An exposed protein surface that mixes greasy and charged groups poses two problems at once: a binder must shield the nonpolar side chains from water while offering the polar ones suitable partners. The target here, a GNAT superfamily N-acetyltransferase from Kribbella, presents such a surface across several strands and loops. Nothing was tested at the bench, so every structure and every effect on binding comes from a model.

Target sequence: MTTTPPASGDRPPDGKSASAPIDLQVRNYDDPDAQLLVKALYAEQLDTYGFADSPDSEIVDDYGQPSGVLLVAYSPSGQPVGCGGYRTYDQVARVAEVRKMFVAPEYRGHGLGWQILRELEHRAVSHGARRILLETGALNYAAIRLYLASGYQAIPPYVPGRRETNRAFVKTL

Starting design, a helical minibinder of 64 residues: MTEKGKRIFKIYEEYYKEGKISEEKFERSKNLIDPLDHVFDLFPDISEEEFEEILDEFFKRVNQ

Computed backbone of the complex, before any changes:
């Protein structure tokens, strides 16, 4: 894939049309709002690829600050509408891994994914991360465009058994 | 094992052979090298300067 989309992908149409700000909050991985979104991600991945990592396979403390974080985005009405997190992949080499990126379908195309990713990168840098890696589904074209537009570079998938279903990306911060 | 991974292993193997670290610390160093070696493979652009910083952090971790 040689397409590098413009930096206009998941951001608002213009600043005026995004008059009600999205609220990003830190949540524990087991928080009910976080789990609602993580389970929605799981269901979508299972439907698309025929398999997905169980939400229960995660270690809750991996997303604990400051070595990790989980963010939940809230609509102006207080509904959880998106999430994303990171964990420390390798502390010695200062590598963070972004995981659990999801935006509810009705809130896509408005820059929320980019907002979440930027905040994750900012927090990871503040903790000392030098590099980020992640995987996403090969059919998640919006995520792939987001990462490429955000300065990530494609690498071979690093989770075993995922060469056909996943795309992997890295960024030096 | 990457070139950088081999360099770390050799340092700690010599420390162990010289009696400067315990068997427990040598085993800990080997456990820490494995995931770090994978990182070296994923990020070939790690400079010698950054590698020295990694060695310093590695030392701290072996001795915790």
């Amino acid at each position: 894939m040689t397409t590098t989309p413009p930096a206009s992908g998941d951001r608002p149409p213009d600043g005026k049309s995004a008059s009600a700000p999205i609220d990003l909050q830190v949540r524990n991985y087991d928080d009910p709002d976080a789990q609602l979104l993580v389970k929605a991600l799981y269901a979508e991945q299972l439907d698309t690829y025929g398999f997905a990592d169980s939400p229960d396979s995660e270690i809750v403390d991996d997303y604990g600050q400051p070595s990790g974080v989980l963010l939940v985005a809230y609509s102006p009405s207080g509904q959880p509408v998106g999430c994303g997190g990171y964990r420390t992949y390798d502390q010695v080499a200062r590598v963070a891994e972004v995981r659990k990126m999801f935006v509810a379908p009705e809130y896509r195309g408005h820059g929320l994914g980019w907002q979440i990713l930027r905040e994750l990168e900012h927090r990871a840098v503040s903790h000392g991360a030098r590099r980020i890696l992640l995987e996403t589904g090969a059919l998640n074209y919006a995520a792939i465009r987001l990462y490429l537009a955000s300065g990530y570079q494609a690498i071979p998938p690093y989770v075993p058994g995922r060469r056909e279903t996943n795309r992997a990306f890295v960024k030096t911060l | 094992m990457t070139e950088k991974g081999k360099r770390i292993f050799k340092i700690y193997e010599e420390y162990y052979k010289e009696g400067k670290i315990s068997e427990e610390k040598f085993e800990r160093s080997k456990n820490l090298i494995d995931p770090l070696d994978h990182v070296f493979d994923l990020f070939p652009d790690i400079s010698e300067e950054e590698f020295e910083e990694i060695l310093d952090e590695f030392f701290k971790r072996v001795n915790q």

Each step mutates the binder and compares the variant with the parent sequence, meaning the best design so far.

The first step combines L36V, E50Q and R61L. The binder's Leu36, in helix 2, rests on the target's Val92 and Ala93. From helix 3, Glu50 forms salt bridges with target Arg130 and Arg131, and Arg61 hydrogen-bonds to target Gln91. In this variant, the predicted hold on the target is much weaker. No reliable bound arrangement emerges, perhaps because a shorter nonpolar side chain coincides with the loss of two polar links.

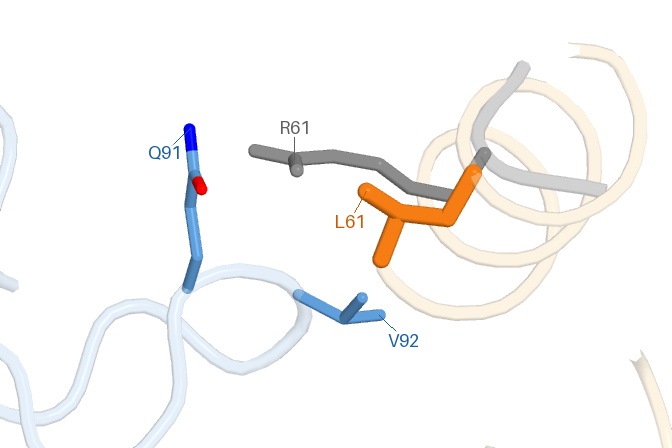
R61L beside target Gln91 and Val92, overlaid on the parent's pose, with the old side chain gray, the new one orange and target residues blue. These views use one predicted model apiece and draw its polar contacts as dashes; the text counts only contacts that most of the models share.

Next come L36M, I54M and F58Y. Leu36 covers target Val92 and Ala93, while in helix 3 Ile54 meets Ala93 and Phe58 grazes Val92. As a result of these mutations, much of the predicted affinity is lost. The model cannot place the variant with confidence; flexible methionines may fit this small loop patch less snugly than branched side chains. The starting design remains the parent.

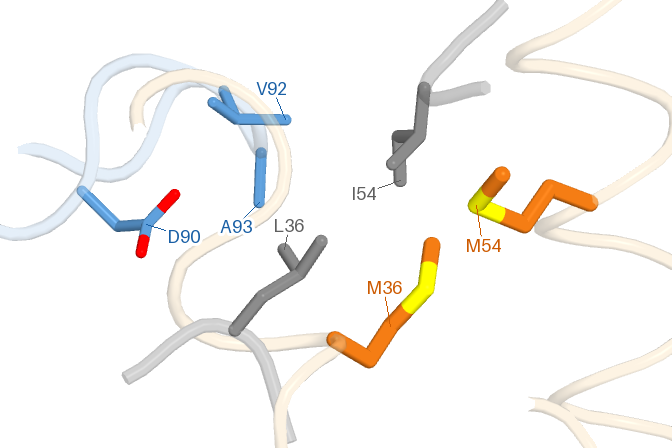
L36M and I54M near target Asp90, Val92 and Ala93, overlaid on the parent's pose.

The third step makes D34R, L42F and P44D. Asp34 in helix 2 and Pro44 in the following loop have no lasting target contact, and Leu42 only brushes the target's Leu133, Ile155 and Tyr158. Together the mutations boost predicted affinity, and the variant becomes the parent. Phe42 now lies against all three residues and target Tyr89, although the binder's His38 gives up its hydrogen bond and packing with that tyrosine. Arg34 and Asp44 find no steady partner. A larger ring filling a hydrophobic patch is the likeliest explanation, but no mutation is tested alone.

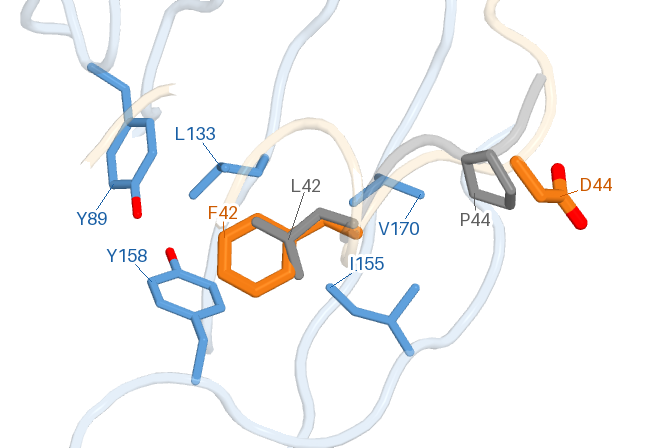
L42F and P44D with target Tyr89, Leu133, Ile155, Tyr158 and Val170.

R61K follows on its own. In the current parent, Arg61 hydrogen-bonds to target Gln91 and leans on both Gln91 and Val92. Carrying R61K, the design is expected to be a far weaker binder than its parent. Its position on the target becomes uncertain. Lysine keeps the positive charge, so arginine's reach and flat, hydrogen-bonding guanidinium group are probably what count.

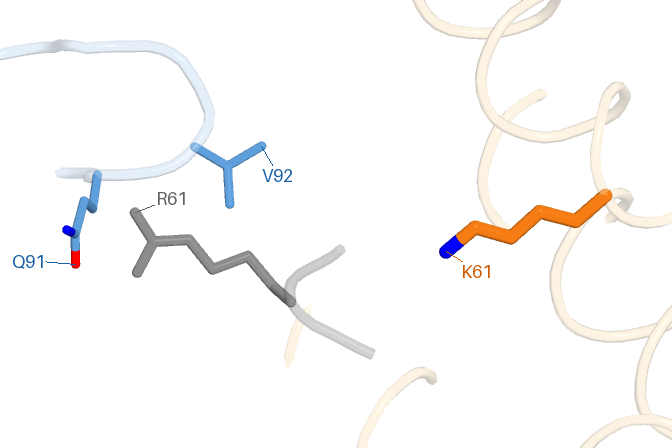
R61K beside target Gln91 and Val92, overlaid on the parent's pose.

The fifth step brings P35F, L36Y and F43V. Pro35 skims target Tyr89 and Asp90, Leu36 sits on Val92 and Ala93, and the binder's loop residue Phe43 nestles among target Val95, Arg131, Leu133 and Val170. The computed effect is strongly unfavorable for binding. No convincing complex forms. Valine could leave a cavity where the ring was, while two new aromatics may crowd helix 2.

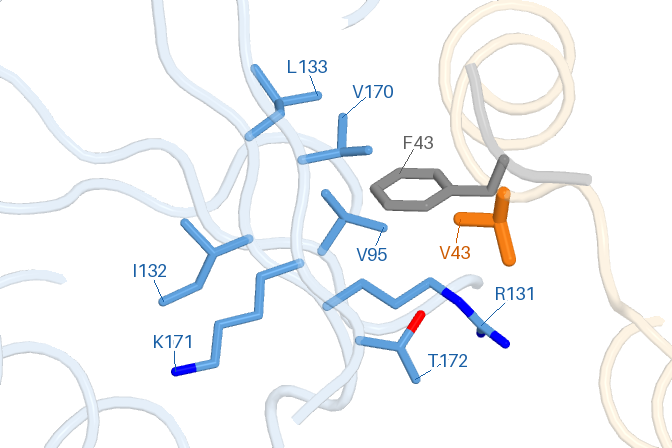
F43V among target Val95, Arg131, Leu133 and Val170, overlaid on the parent's pose.

V39A, I46N and R61P are tried together. Val39, in helix 2, contacts the target's Tyr89, Asp90, Ala93 and Val95; Ile46, in the loop, lies against target Arg131; and Arg61 engages Gln91 and Val92. As far as predicted binding goes, the set is highly detrimental. The docking is unresolved. Alanine and asparagine offer less nonpolar surface, and proline may distort the end of helix 3.

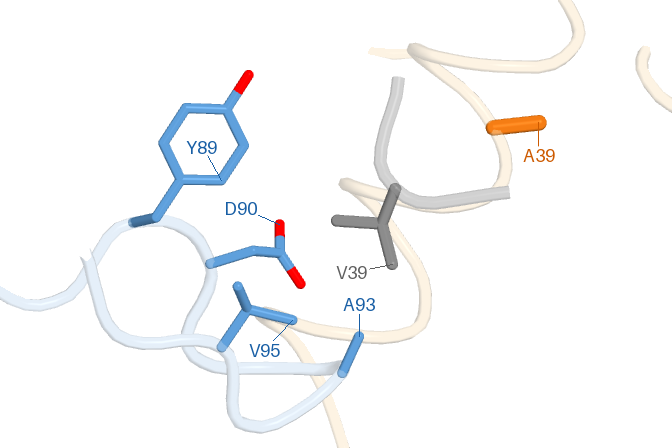
V39A with target Tyr89, Asp90, Ala93 and Val95, overlaid on the parent's pose.

The seventh step applies E50K, I54H and R61Q along helix 3, where the old side chains meet the target's Arg130 and Arg131, Ala93, and Gln91 and Val92, respectively. The variant's modelled hold is far weaker. It has no well-defined binding mode. Lysine facing two arginines would turn attraction into repulsion, though the other two mutations could also contribute.

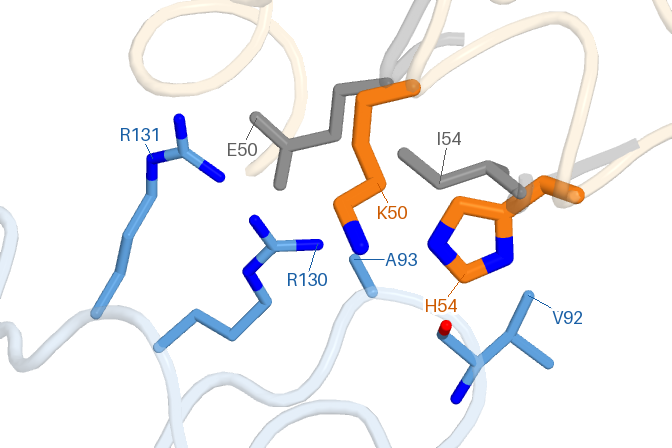
I54H and E50K with target Val92, Ala93, Arg130 and Arg131, overlaid on the parent's pose.

Next are F42Y, F58D and R61W. Phe42 occupies the target patch of Tyr89, Leu133, Ile155 and Tyr158, Phe58 now rests on target Val92, and Arg61 bonds to Gln91. With these mutations, predicted affinity falls steeply. New contacts cannot be read reliably. A hydroxyl or a carboxylate may be costly to bury against nonpolar groups, and tryptophan is a poor mimic of arginine.

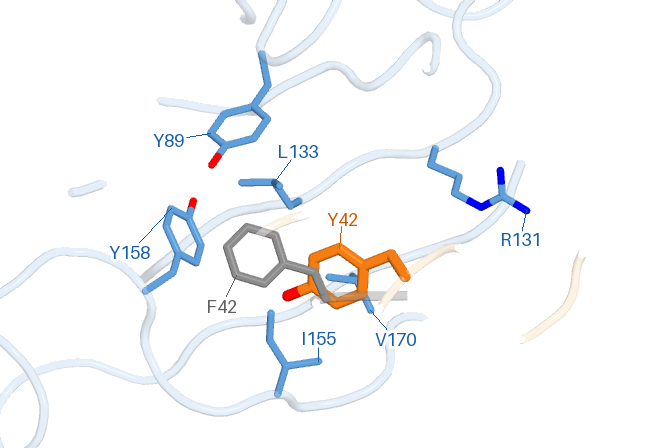
F42Y with target Tyr89, Leu133, Ile155 and Tyr158, overlaid on the parent's pose.

The ninth step introduces F42L, F43L and E53K. The two rings cover adjoining target patches that share Leu133, and Glu53 in helix 3 pairs with target Arg130. These mutations severely compromise computed affinity. The binder finds no dependable seat, plausibly because both leucines fill less space while a salt bridge gives way to like charges.

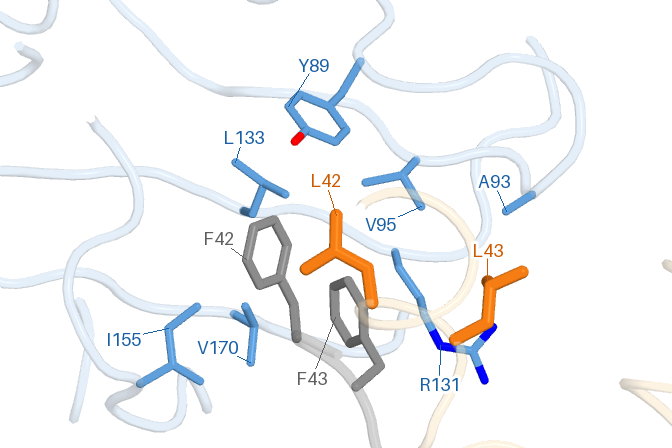
F43L and F42L with target Tyr89, Val95, Arg131, Leu133, Ile155 and Val170, overlaid on the parent's pose.

H38F, V39I and I46V come next. His38 now has only glancing contact with target Tyr89, Val39 sits between Tyr89, Asp90, Ala93 and Val95, and Ile46 touches target Arg131. Carrying all three, the design is predicted to bind far more weakly than the parent. The modelled complex is too uncertain to show why, although Val39's surroundings may have no room for another carbon.

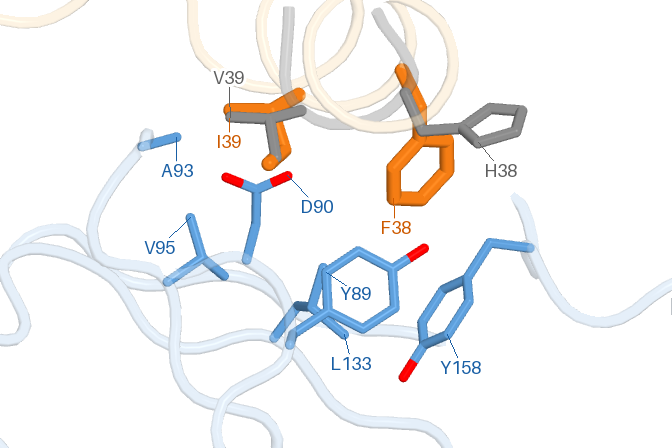
V39I and H38F with target Tyr89, Asp90, Ala93 and Val95.

The eleventh step joins L36N, V39I and R61N. All three original side chains contact the target stretch from Tyr89 to Val95, with Leu36 on Val92 and Ala93 and Arg61 reaching Gln91. The predicted effect on binding is markedly unfavorable. No orientation stands out. Asparagine is probably too polar to replace Leu36 and too short to replace Arg61, so the isoleucine need not be responsible.

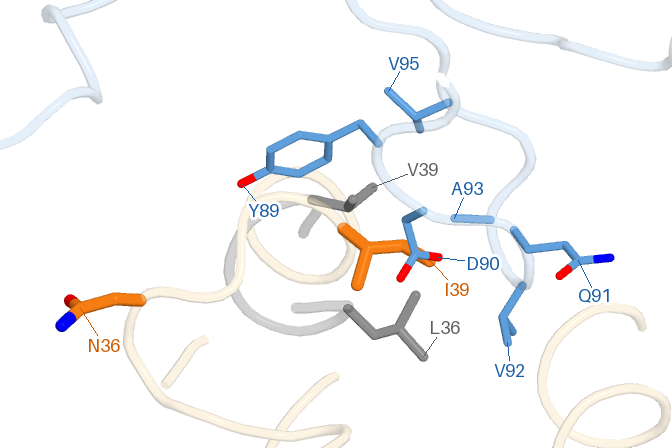
V39I and L36N along target Tyr89 to Ala93 and Val95, overlaid on the parent's pose.

E50D, E53D and I54M alter helix 3, whose Glu50 pairs with target Arg130 and Arg131, Glu53 with Arg130, and Ile54 with Ala93 through nonpolar contact. For modelled binding, the combination is very detrimental. The placement is doubtful even though charge is preserved. Aspartate may fall short of the arginines and favors helices less, but the methionine, also present in the second step, is another candidate.

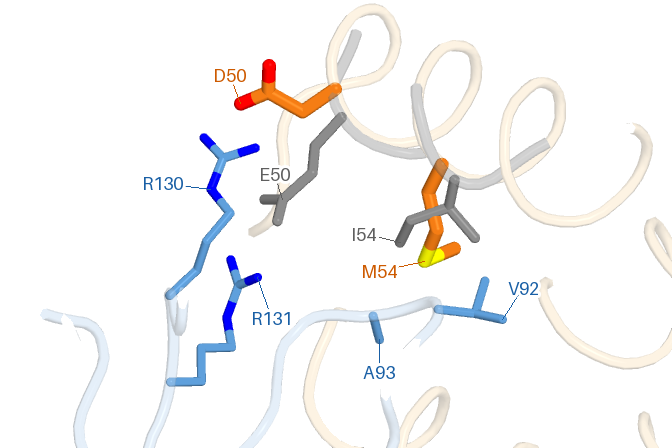
I54M and E50D with target Val92, Ala93, Arg130 and Arg131, overlaid on the parent's pose.

The thirteenth step uses E50P, I54F and R61Y, again replacing the partners of the target's two arginines, Ala93 and Gln91. The binder's expected grip is much weaker. The model settles on no clear complex. Proline removes the charge and may disturb helix 3, and the two rings could be too bulky beside the target loop.

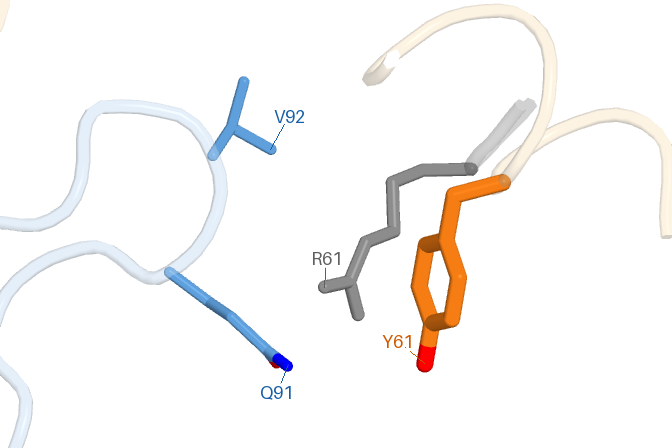
R61Y beside target Gln91 and Val92, overlaid on the parent's pose.

Then come I46L, E50L and F58W. Ile46 lies along target Arg131, Glu50 attracts both Arg130 and Arg131, and Phe58 contacts Val92. The result is a large loss of predicted affinity. The interface is undetermined. Leucine cannot form Glu50's salt bridges, and tryptophan may be difficult to fit next to Val92.

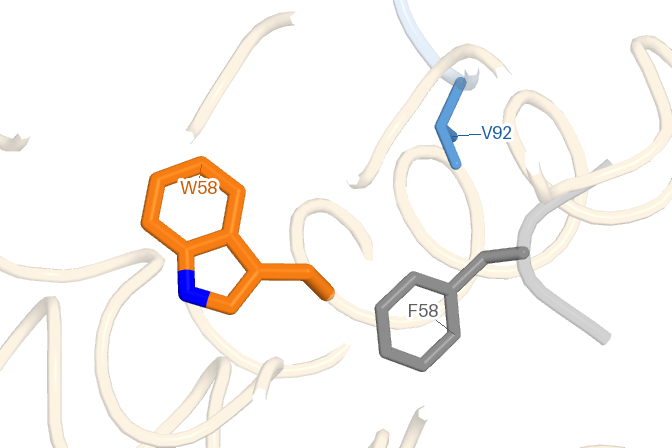
F58W beside target Val92, overlaid on the parent's pose.

The fifteenth step is the single mutation F58I, replacing the helix 3 ring that rests on target Val92. It boosts predicted affinity, and this variant becomes the parent. Ile58 makes only slight contact with Val92, so added packing at this position does not explain the gain. A smaller nonpolar side chain may let neighboring residues settle more comfortably.

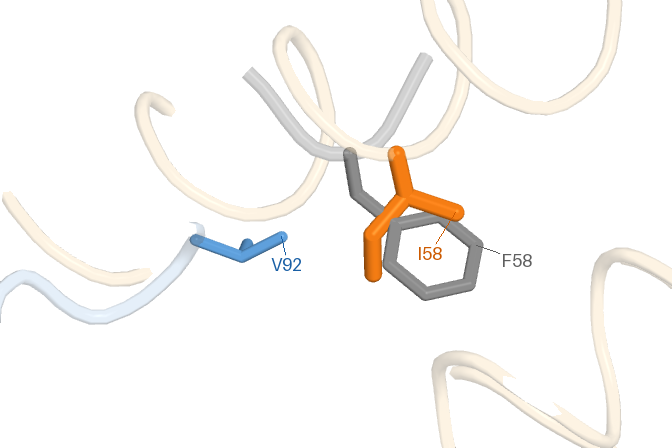
F58I beside target Val92.

L36I, F42L and I54L follow. Leu36 now contacts target Asp90 as well as Val92 and Ala93, Phe42 covers the patch around Leu133 and Tyr158, and Ile54 meets Ala93. With them, the design is computed to be a much weaker binder than its parent. Its docking is unreliable although every replacement is hydrophobic. This suggests that shape matters, whether through the lost ring or the shifted branching.

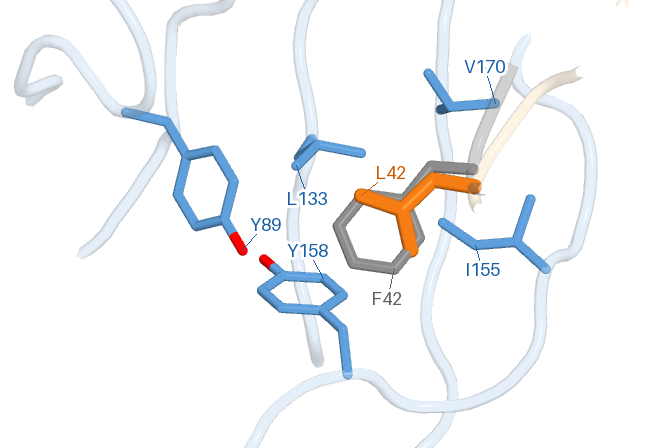
F42L with target Tyr89, Leu133, Ile155, Tyr158 and Val170.

The seventeenth step combines G5A, K25Q and D56E, in helices 1, 2 and 3 respectively. None of the old residues keeps contact with the target. The predicted effect is favorable for binding, and all three are carried forward. The new residues also stay clear of the target, so contacts offer no explanation. Alanine and glutamate suit helices better than glycine and aspartate, and may steady the fold.

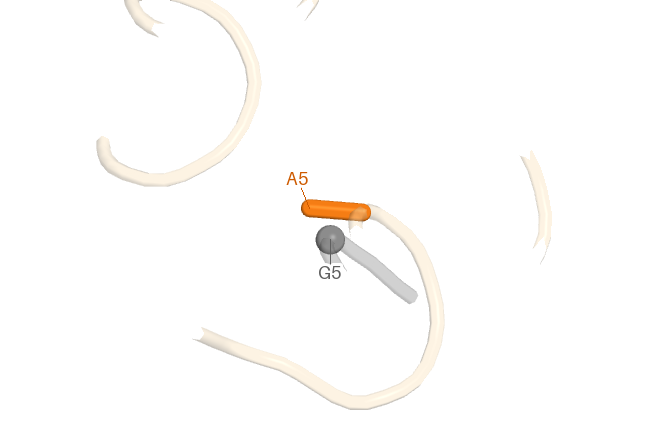
G5A, with no target residue near enough to be drawn.

P35L is then tested alone, at a helix 2 proline that just grazes target Asp90. As far as binding goes, it is predicted to be strongly detrimental. No trustworthy bound structure results. Proline's rigidity may shape the backbone ahead of Leu36 and Val39, or a bulkier side chain may crowd the target.

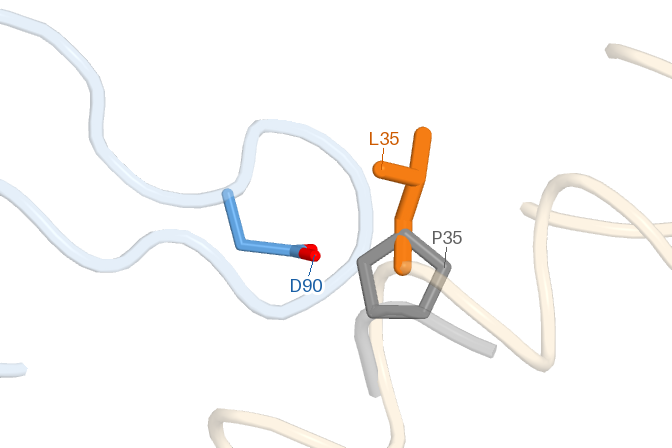
P35L beside target Asp90, overlaid on the parent's pose.

The best design overall comes from the seventeenth step and carries G5A, K25Q, D34R, L42F, P44D, D56E and F58I. It is predicted to bind far better than the start, with a confidently modelled interface. In it, the binder's unmutated Asp45 forms a salt bridge and a backbone hydrogen bond with target Arg131, and hydrogen-bonds to and rests against target Thr172.

Final sequence: MTEKAKRIFKIYEEYYKEGKISEEQFERSKNLIRPLDHVFDFFDDISEEEFEEILEEIFKRVNQ

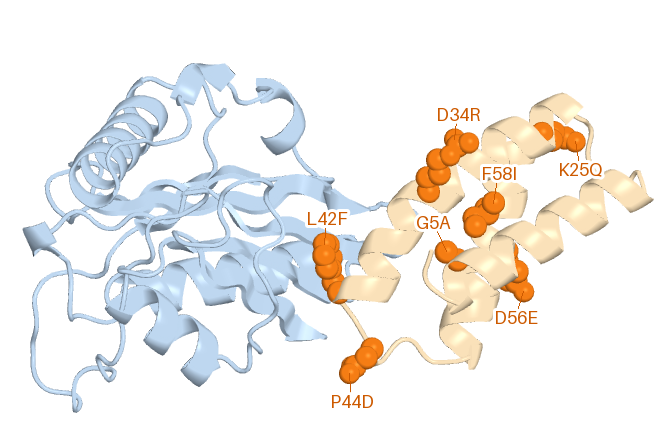
The final complex, with the target pale blue, the binder pale orange and side chains that differ from the start as orange spheres.

For this target, the predictions favor a closely fitted nonpolar center with polar partners around it. Binder positions 42 and 43 suit phenylalanine, one ring against the target's Tyr89, Leu133, Ile155 and Tyr158 and the other against Val95, Arg131, Leu133 and Val170. The binder's Leu36, Val39 and Ile54 supply compact aliphatic cover around target Ala93. Its Asp45, Glu50 and Glu53 provide negative charge for target Arg130 and Arg131, while Glu57 and Arg61 lie against target Val92, the arginine also bonding to Gln91.

The firmest preferences come from single mutations: arginine over lysine at binder position 61, proline over leucine at 35, and isoleucine over phenylalanine at 58. Less certainly, because the mutations came in groups, the predictions favor helix-friendly residues away from the interface. They also argue for avoiding smaller side chains at 42 and 43, reshaped ones at 36, 39 and 54, and shortened, neutralized or reversed acids opposite the target's arginines.